Mutations in a minibinder against a Hydrogenothermaceae HEPN domain protein

The starting design was a 72-residue minibinder that lay across a mostly helical face of a HEPN domain-containing protein from Hydrogenothermaceae. Every judgment about binding came from a prediction, and the structures were likewise computed, not measured.

Target sequence: MKTVAKEKALERLEIAHWQIEAGKINTLGSTLYFALFNYMQSILGEAPEGRWKHIGILKFFLKICTEKNYLDKLTLRKISKIYEDLYQYRLKADYLDEDLTEKEKRELIFIYEVVKEVINNGKN

Starting binder sequence: QEPRFDLSAAEFRALHDAFLEGERSGELSTSRVYELASYFSDPQGELFLALWARDDDDDDDDDAAALRRLRA

Predicted complex (target, then binder):
Amino acid sequence: MKTVAKEKALERLEIAHWQIEAGKINTLGSTLYFALFNYMQSILGEAPEGRWKHIGILKFFLKICTEKNYLDKLTLRKISKIYEDLYQYRLKADYLDEDLTEKEKRELIFIYEVVKEVINNGKN
Amino acid sequence: QEPRFDLSAAEFRALHDAFLEGERSGELSTSRVYELASYFSDPQGELFLALWARDDDDDDDDDAAALRRLRA
């Protein structure tokens, strides 16, 4: 089943792919952060109060996926780690007047491959 | 297979409290807490995750707050 949140996640993955091919890496962290955030929304549905927030969505995602056996522990460890890393890259992309290092660019491209695998092969 | 904690209820509570304190103090990242909690038995792991999700701190989701922590 595709939700609007899942469609947004897939759209952001397509944008991320284009950004990489075009060498437009400076905002890639923001694109990937929200792709993964939208994916977690697609699994969880509506927040229990107000809106999903950065830490809360991850903790509920880990809880629900464990209770329902949606994803294995190895995958959930991976998601939790890259989500933390992506939050920092998103802050840099959206707020800071700083260039990415070549190491950071390579890390973001690796994270893209992980996010793509998770969204395309995970639950929903 | 993967190692599991073999815990009494008292031991579970002690680790639960230690992991939450480590996260609050910044000694443990959120992803590290999940990794450690993934070694609980399935019932205790589910209980940990349920309690952990409820103990969410709304202040941590504000980008302005996150940027201030980086500057401090």

The site was rich in basic residues, and the binder's Glu2, Glu23, Asp42 and Asp58 formed salt bridges with target Arg77, Lys59, Lys73 and Lys53, respectively. Binder helix 2 hydrogen-bonded to target Glu84 and set Tyr34 against target Leu62, Leu76 and Arg77. Helix 3 covered the target from Lys59 to Thr66, an acidic loop ran past target His54 and Ile55, and helix 4 reached target Tyr87, Arg90 and Tyr95. Each round tested a mutation on the best design so far, the incumbent.

Round 1 introduced L70W in helix 4, which was predicted to be harmless. Leu70 had grazed target Gln88 and Leu91, whereas the larger tryptophan rested against target Leu96. The new hydrophobic contact brought no clear gain, and the starting design remained the incumbent.

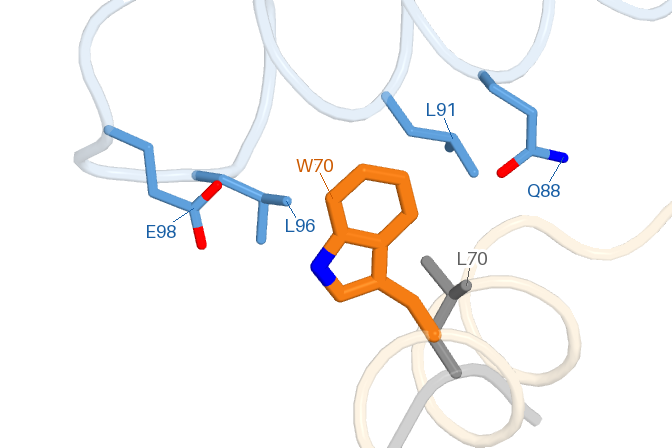
L70W is shown with the old side chain in gray, the new one in orange, and target Gln88, Leu91, Leu96 and Glu98 in blue. Each close-up shows one of several predicted models, with close polar atoms joined by dashes; the text counts only contacts that most of the models share.

In round 2, W52H in helix 3 underperformed badly in silico. Trp52 had lain against target Lys59 and Leu62, and the variant could not be placed reliably. The smaller, more polar histidine probably could not cover the leucine and the lysine's hydrocarbon stem as the indole had.

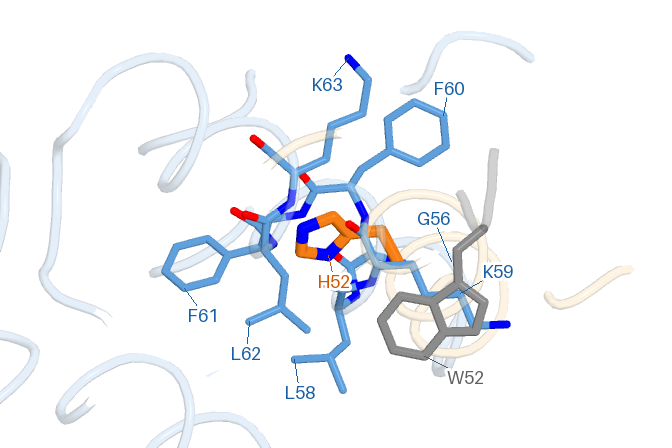
W52H is overlaid on the earlier design's pose, beside target residues Gly56 through Lys63.

E23M in helix 1 was predicted to be helpful in round 3 and was carried forward. The salt bridge from Glu23 to target Lys59 disappeared, and methionine made no lasting target contact. Binder Trp52 and Asp55 gained backbone hydrogen bonds to Lys59, although Trp52 lost contact with target Leu62 and binder Asp61 lost its bond to the target Ile55 backbone. Removing the glutamate may have freed the lysine to engage the binder's main chain.

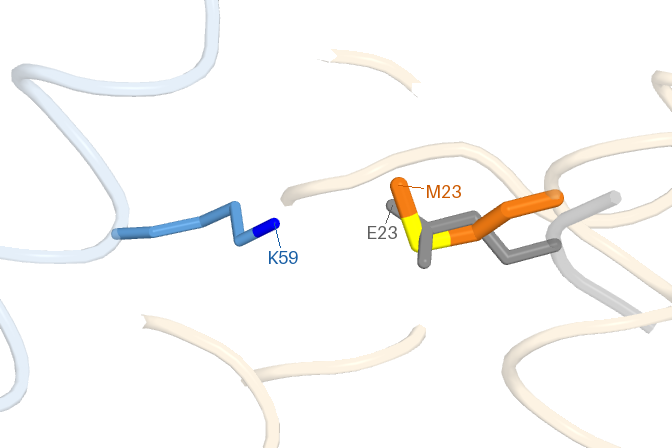
E23M is shown with target Lys59.

Round 4 placed T30Q in helix 2, leaving the design less likely to bind, by the model. Thr30 had made a backbone hydrogen bond to target Glu84. Glutamine instead bonded to the target Ile55 backbone and touched Ile55 and Leu58. These contacts did not explain the decline, though threonine may better suit the start of a helix.

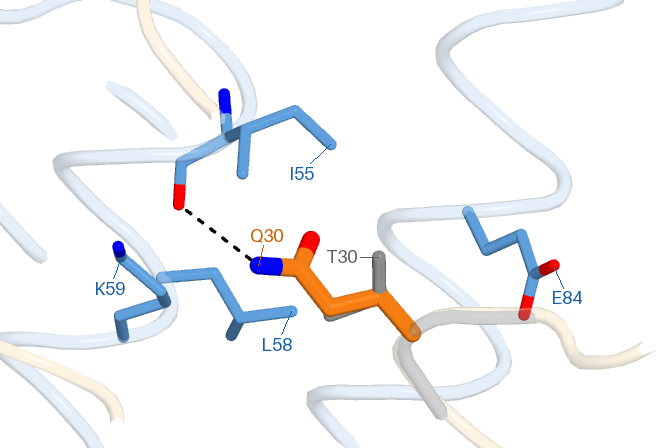
T30Q is shown with target Ile55, Leu58, Lys59 and Glu84.

In round 5, S38L in helix 2 was computed to be strongly unfavorable. Ser38 had hydrogen-bonded to target Arg77 and made a backbone bond to target Lys73, while the variant had no dependable binding mode. Leucine lacks a hydroxyl and may have crowded this polar spot.

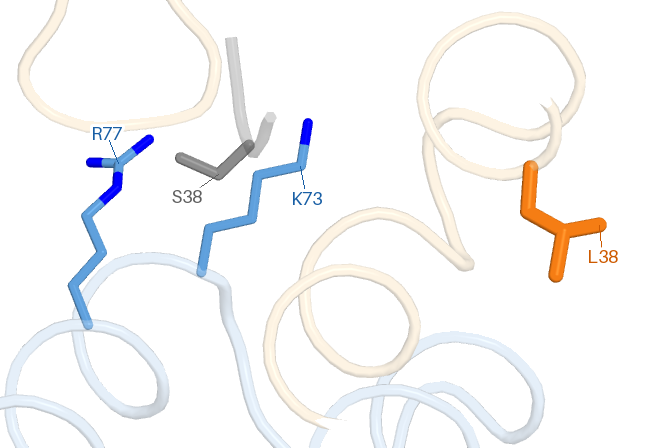
S38L is overlaid on the earlier design's pose, near target Lys73 and Arg77.

A53V in helix 3, tried in round 6, performed on a par with the incumbent in silico and was not kept. Valine preserved alanine's packing against target Lys59 and Phe60 and also reached Lys63. There seemed to be room for a little more nonpolar bulk, but no reward for it.

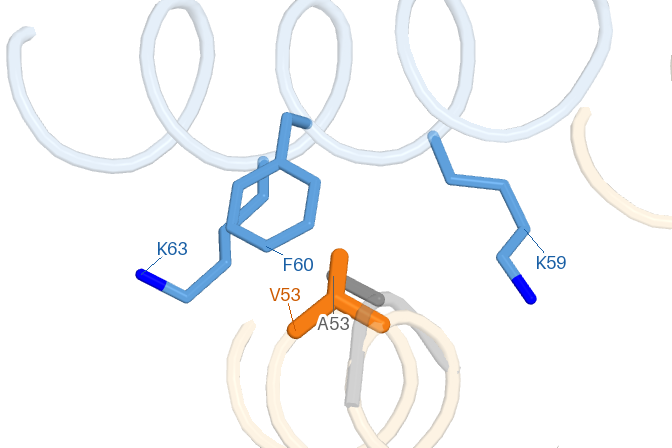
A53V is shown with target Lys59, Phe60 and Lys63.

Round 7 tested Y34L in helix 2, which was predicted to be very harmful. Tyr34 had nestled against target Leu62, Leu76 and Arg77, and with leucine the binder's placement became uncertain. Hydrophobic character alone apparently could not replace the reach and flat face of the ring.

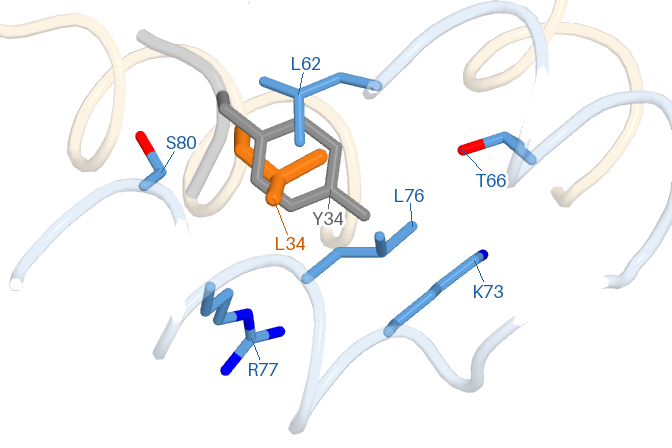
Y34L is shown with nearby target residues, including Leu62, Leu76 and Arg77.

With E35L in helix 2, the round 8 design was far less likely to bind, by the model. Glu35 had only brushed target Arg77, yet the variant yielded no convincing complex. So slight a contact did not explain the loss, although negative charge near this basic surface may have mattered.

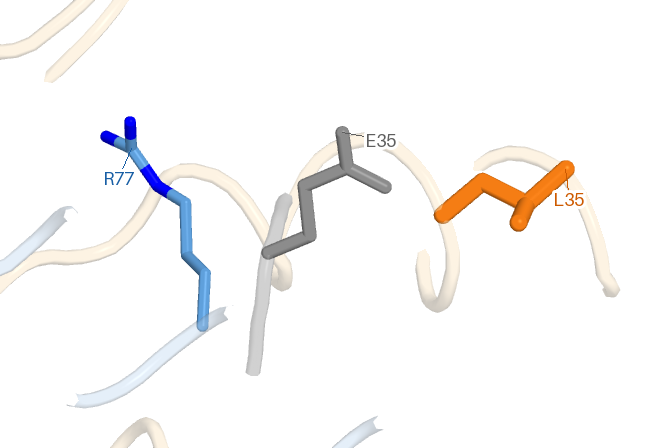
E35L is overlaid on the earlier design's pose, next to target Arg77.

Round 9 brought Y34E, which was computed to be highly unfavorable. Tyrosine's contacts with target Leu62, Leu76 and Arg77 gave way to an unreliable arrangement. Glutamate could in principle pair with the arginine, but its charge was probably a poor match for the leucines.

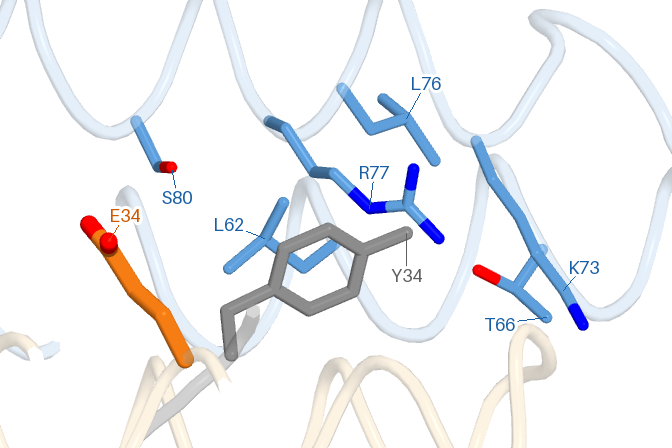
Y34E is overlaid on the earlier design's pose, among target residues including Leu62, Leu76 and Arg77.

Y34W, in round 10, underperformed by a wide margin in silico. Although tryptophan is also aromatic, the binder no longer had a trustworthy position on the target. Together with the leucine and glutamate results, this suggested that the patch at target Leu62, Leu76 and Arg77 suited tyrosine's particular size and shape.

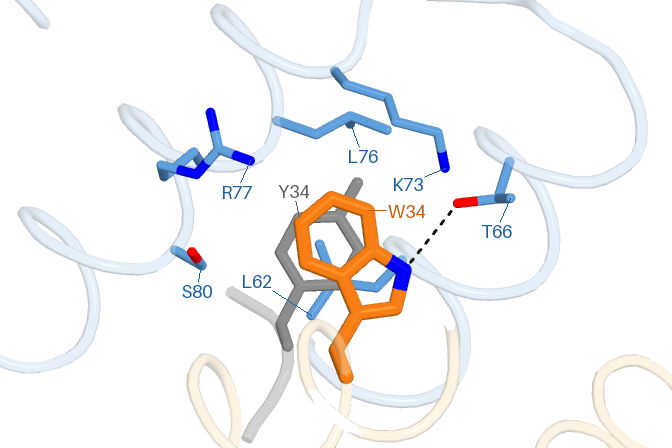
Y34W is shown with surrounding target residues, including Leu62, Leu76 and Arg77.

In round 11, D55Y in the loop after helix 3 was computed to be favorable, and it joined E23M in the incumbent. Position 55 kept its backbone hydrogen bond to target Lys59. Nearby, binder Asp57 gained a salt bridge to that lysine, and binder Asp60 gained hydrogen bonds to the backbone of target His54 and Ile55. The benefit thus appeared indirect, perhaps because less repulsion among the aspartates let the loop settle against the target.

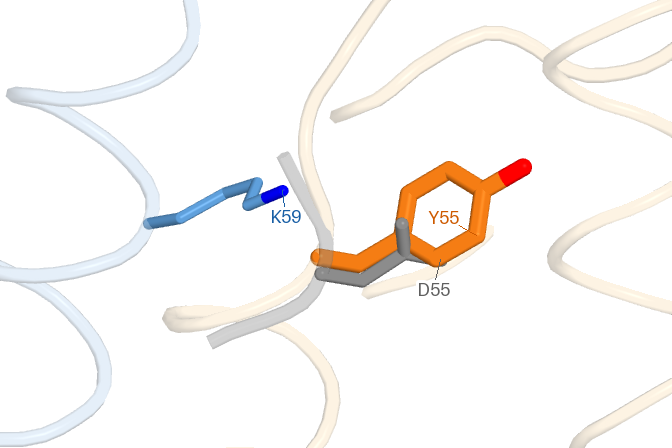
D55Y is shown with target Lys59.

D60T, in the same loop, was predicted to be harmful in round 12. Asp60 had touched target Lys53 and Ile55 and hydrogen-bonded to the backbone of target His54, Ile55 and Gly56. Threonine retained only the Ile55 packing, and binder Asp61 lost a salt bridge to target Arg51. A carboxylate can accept bonds from consecutive backbone amides, a role threonine probably could not fill.

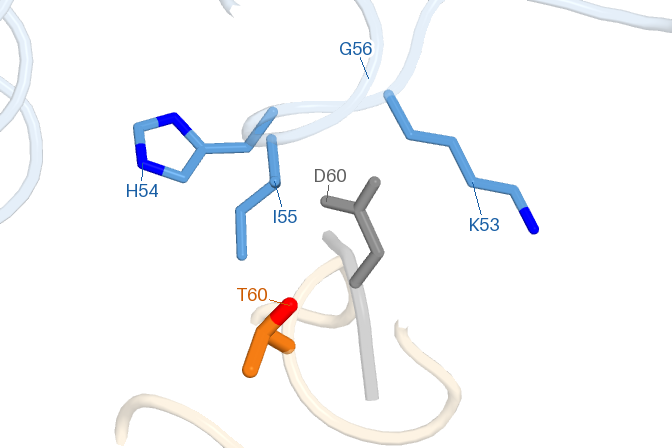
D60T is shown with target Lys53, His54, Ile55 and Gly56.

Round 13 made E35D in helix 2, which underperformed in silico. Aspartate turned a marginal contact with target Arg77 into a salt bridge, and binder Arg71 paired with target Glu98, so the contacts did not account for the result. Charge alone was evidently insufficient, and aspartate's weaker tendency to form helices may have contributed.

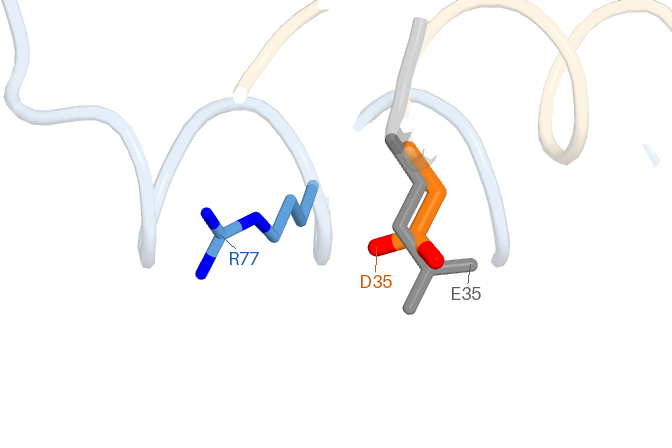
E35D is shown with target Arg77.

In round 14, A53E in helix 3 made binding much less likely, by the model. Glutamate kept alanine's contact with target Phe60 and formed a salt bridge with target Lys63, but no longer lay against Lys59. Binder Ala50 also parted from Lys63, and binder Asp60 lost its bond to the target His54 backbone. Since valine had been tolerated, the longer, charged side chain probably disturbed a close fit.

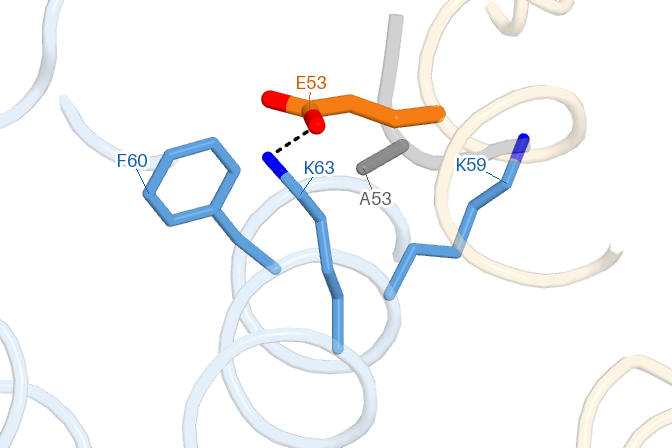
A53E is shown with target Lys59, Phe60 and Lys63.

Y39H in helix 2 was computed to be neutral in round 15 and was not adopted. Tyr39 had leaned on target Arg77, which histidine only skimmed, suggesting that this packing was dispensable.

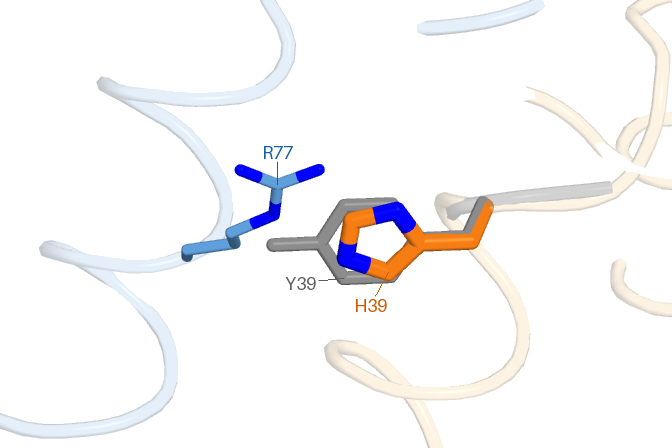
Y39H is shown with target Arg77.

Round 16 introduced E2D in the N-terminal loop, a mutation predicted to be harmful. Glu2 had formed a salt bridge with target Arg77, whereas aspartate held no stable contact. Being one methylene shorter, it probably could not reach the arginine.

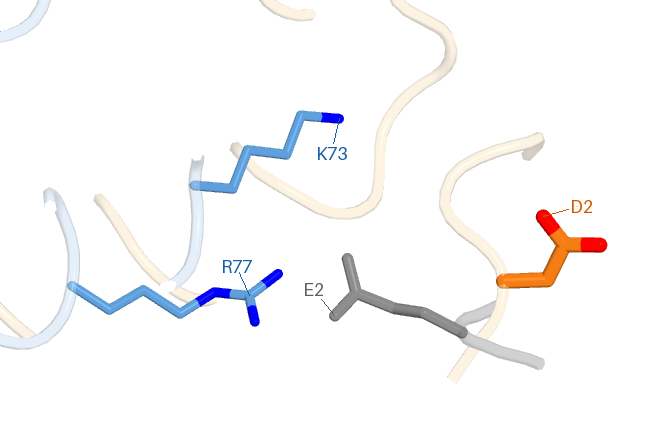
E2D is shown with target Lys73 and Arg77.

S29H, just before helix 2, underperformed severely in silico in round 17. Ser29 had hydrogen-bonded to target Glu84, but histidine scarcely reached it, and binder Thr30 and Ser31 lost their hydrogen bonds to Glu84 too. The bulkier ring seemed to dislodge the carboxylate from the start of the helix, a natural site for a negative charge.

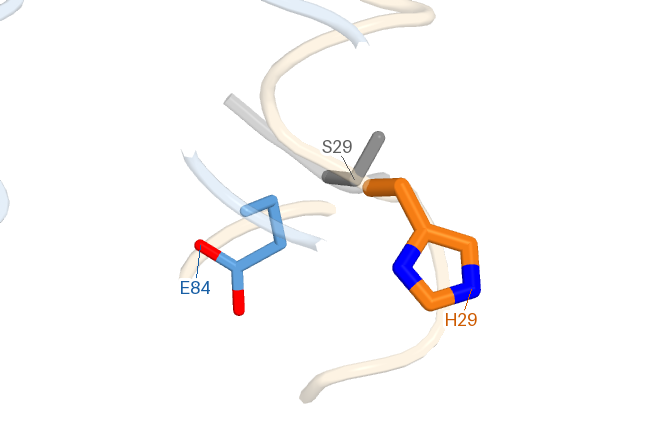
S29H is shown with target Glu84.

In round 18, Y39W in helix 2 was computed to be unfavorable. Tryptophan reduced tyrosine's packing against target Arg77 to a glancing contact. Histidine had done the same without penalty, so the indole's bulk was a likelier cause than the weakened contact.

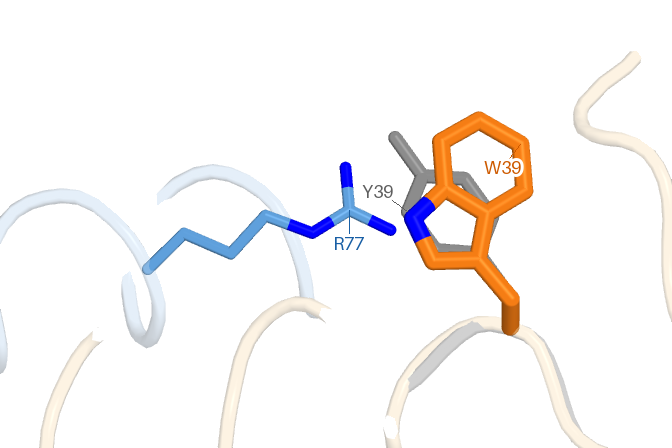
Y39W is shown with target Arg77.

Round 19 tested the loop mutation Y55H, which was predicted to be harmless but did not displace the incumbent. Histidine preserved the backbone hydrogen bond to target Lys59. The earlier gain here may therefore have come from losing aspartate or adding a ring, rather than from tyrosine specifically.

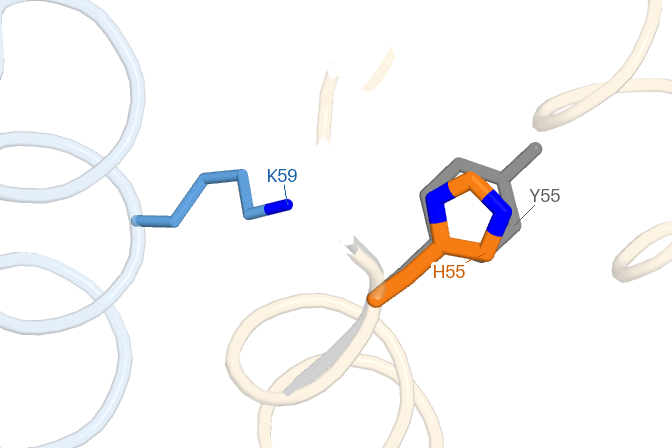
Y55H is shown with target Lys59.

The best design overall carried E23M/D55Y. It far outperformed the starting design in silico, and its interface was predicted with confidence.

Final binder sequence: QEPRFDLSAAEFRALHDAFLEGMRSGELSTSRVYELASYFSDPQGELFLALWARYDDDDDDDDAAALRRLRA

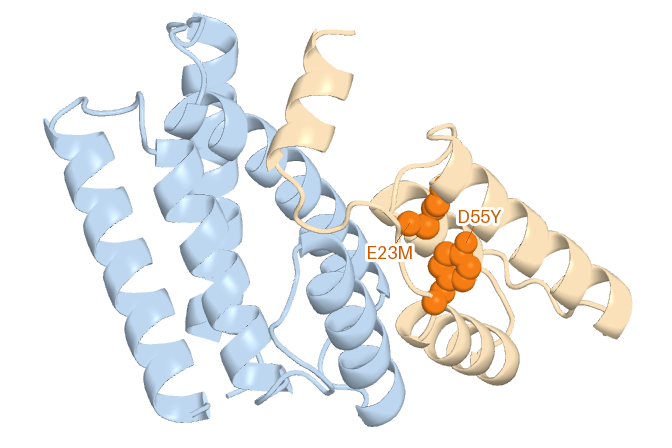
The whole final complex is shown with the target in pale blue, the binder in pale orange, and the E23M/D55Y side chains as orange spheres.

Against this target, the predictions favored a binder with tyrosine at position 34 against target Leu62, Leu76 and Arg77, tryptophan at 52 beside target Lys59, and a small nonpolar residue at 53 against target Phe60. They favored small hydroxyl-bearing residues at 29 and 30 by target Glu84 and at 38 by target Arg77, glutamates at 2 and 35 near that arginine, and aspartate at 60 for the target backbone from His54 to Gly56. Methionine at 23 and tyrosine or histidine at 55 were preferred to acids, despite the nearby target Lys59. Binder Asp63 engaged target Tyr87, Arg90 and Tyr95, but its importance went untested. The changes to avoid, by the model, were replacing Tyr34, shrinking Trp52, adding bulk at 29, 30, 38 or 39, placing an acid at 53, shortening Glu2 or Glu35, and removing the carboxylate at 35 or 60.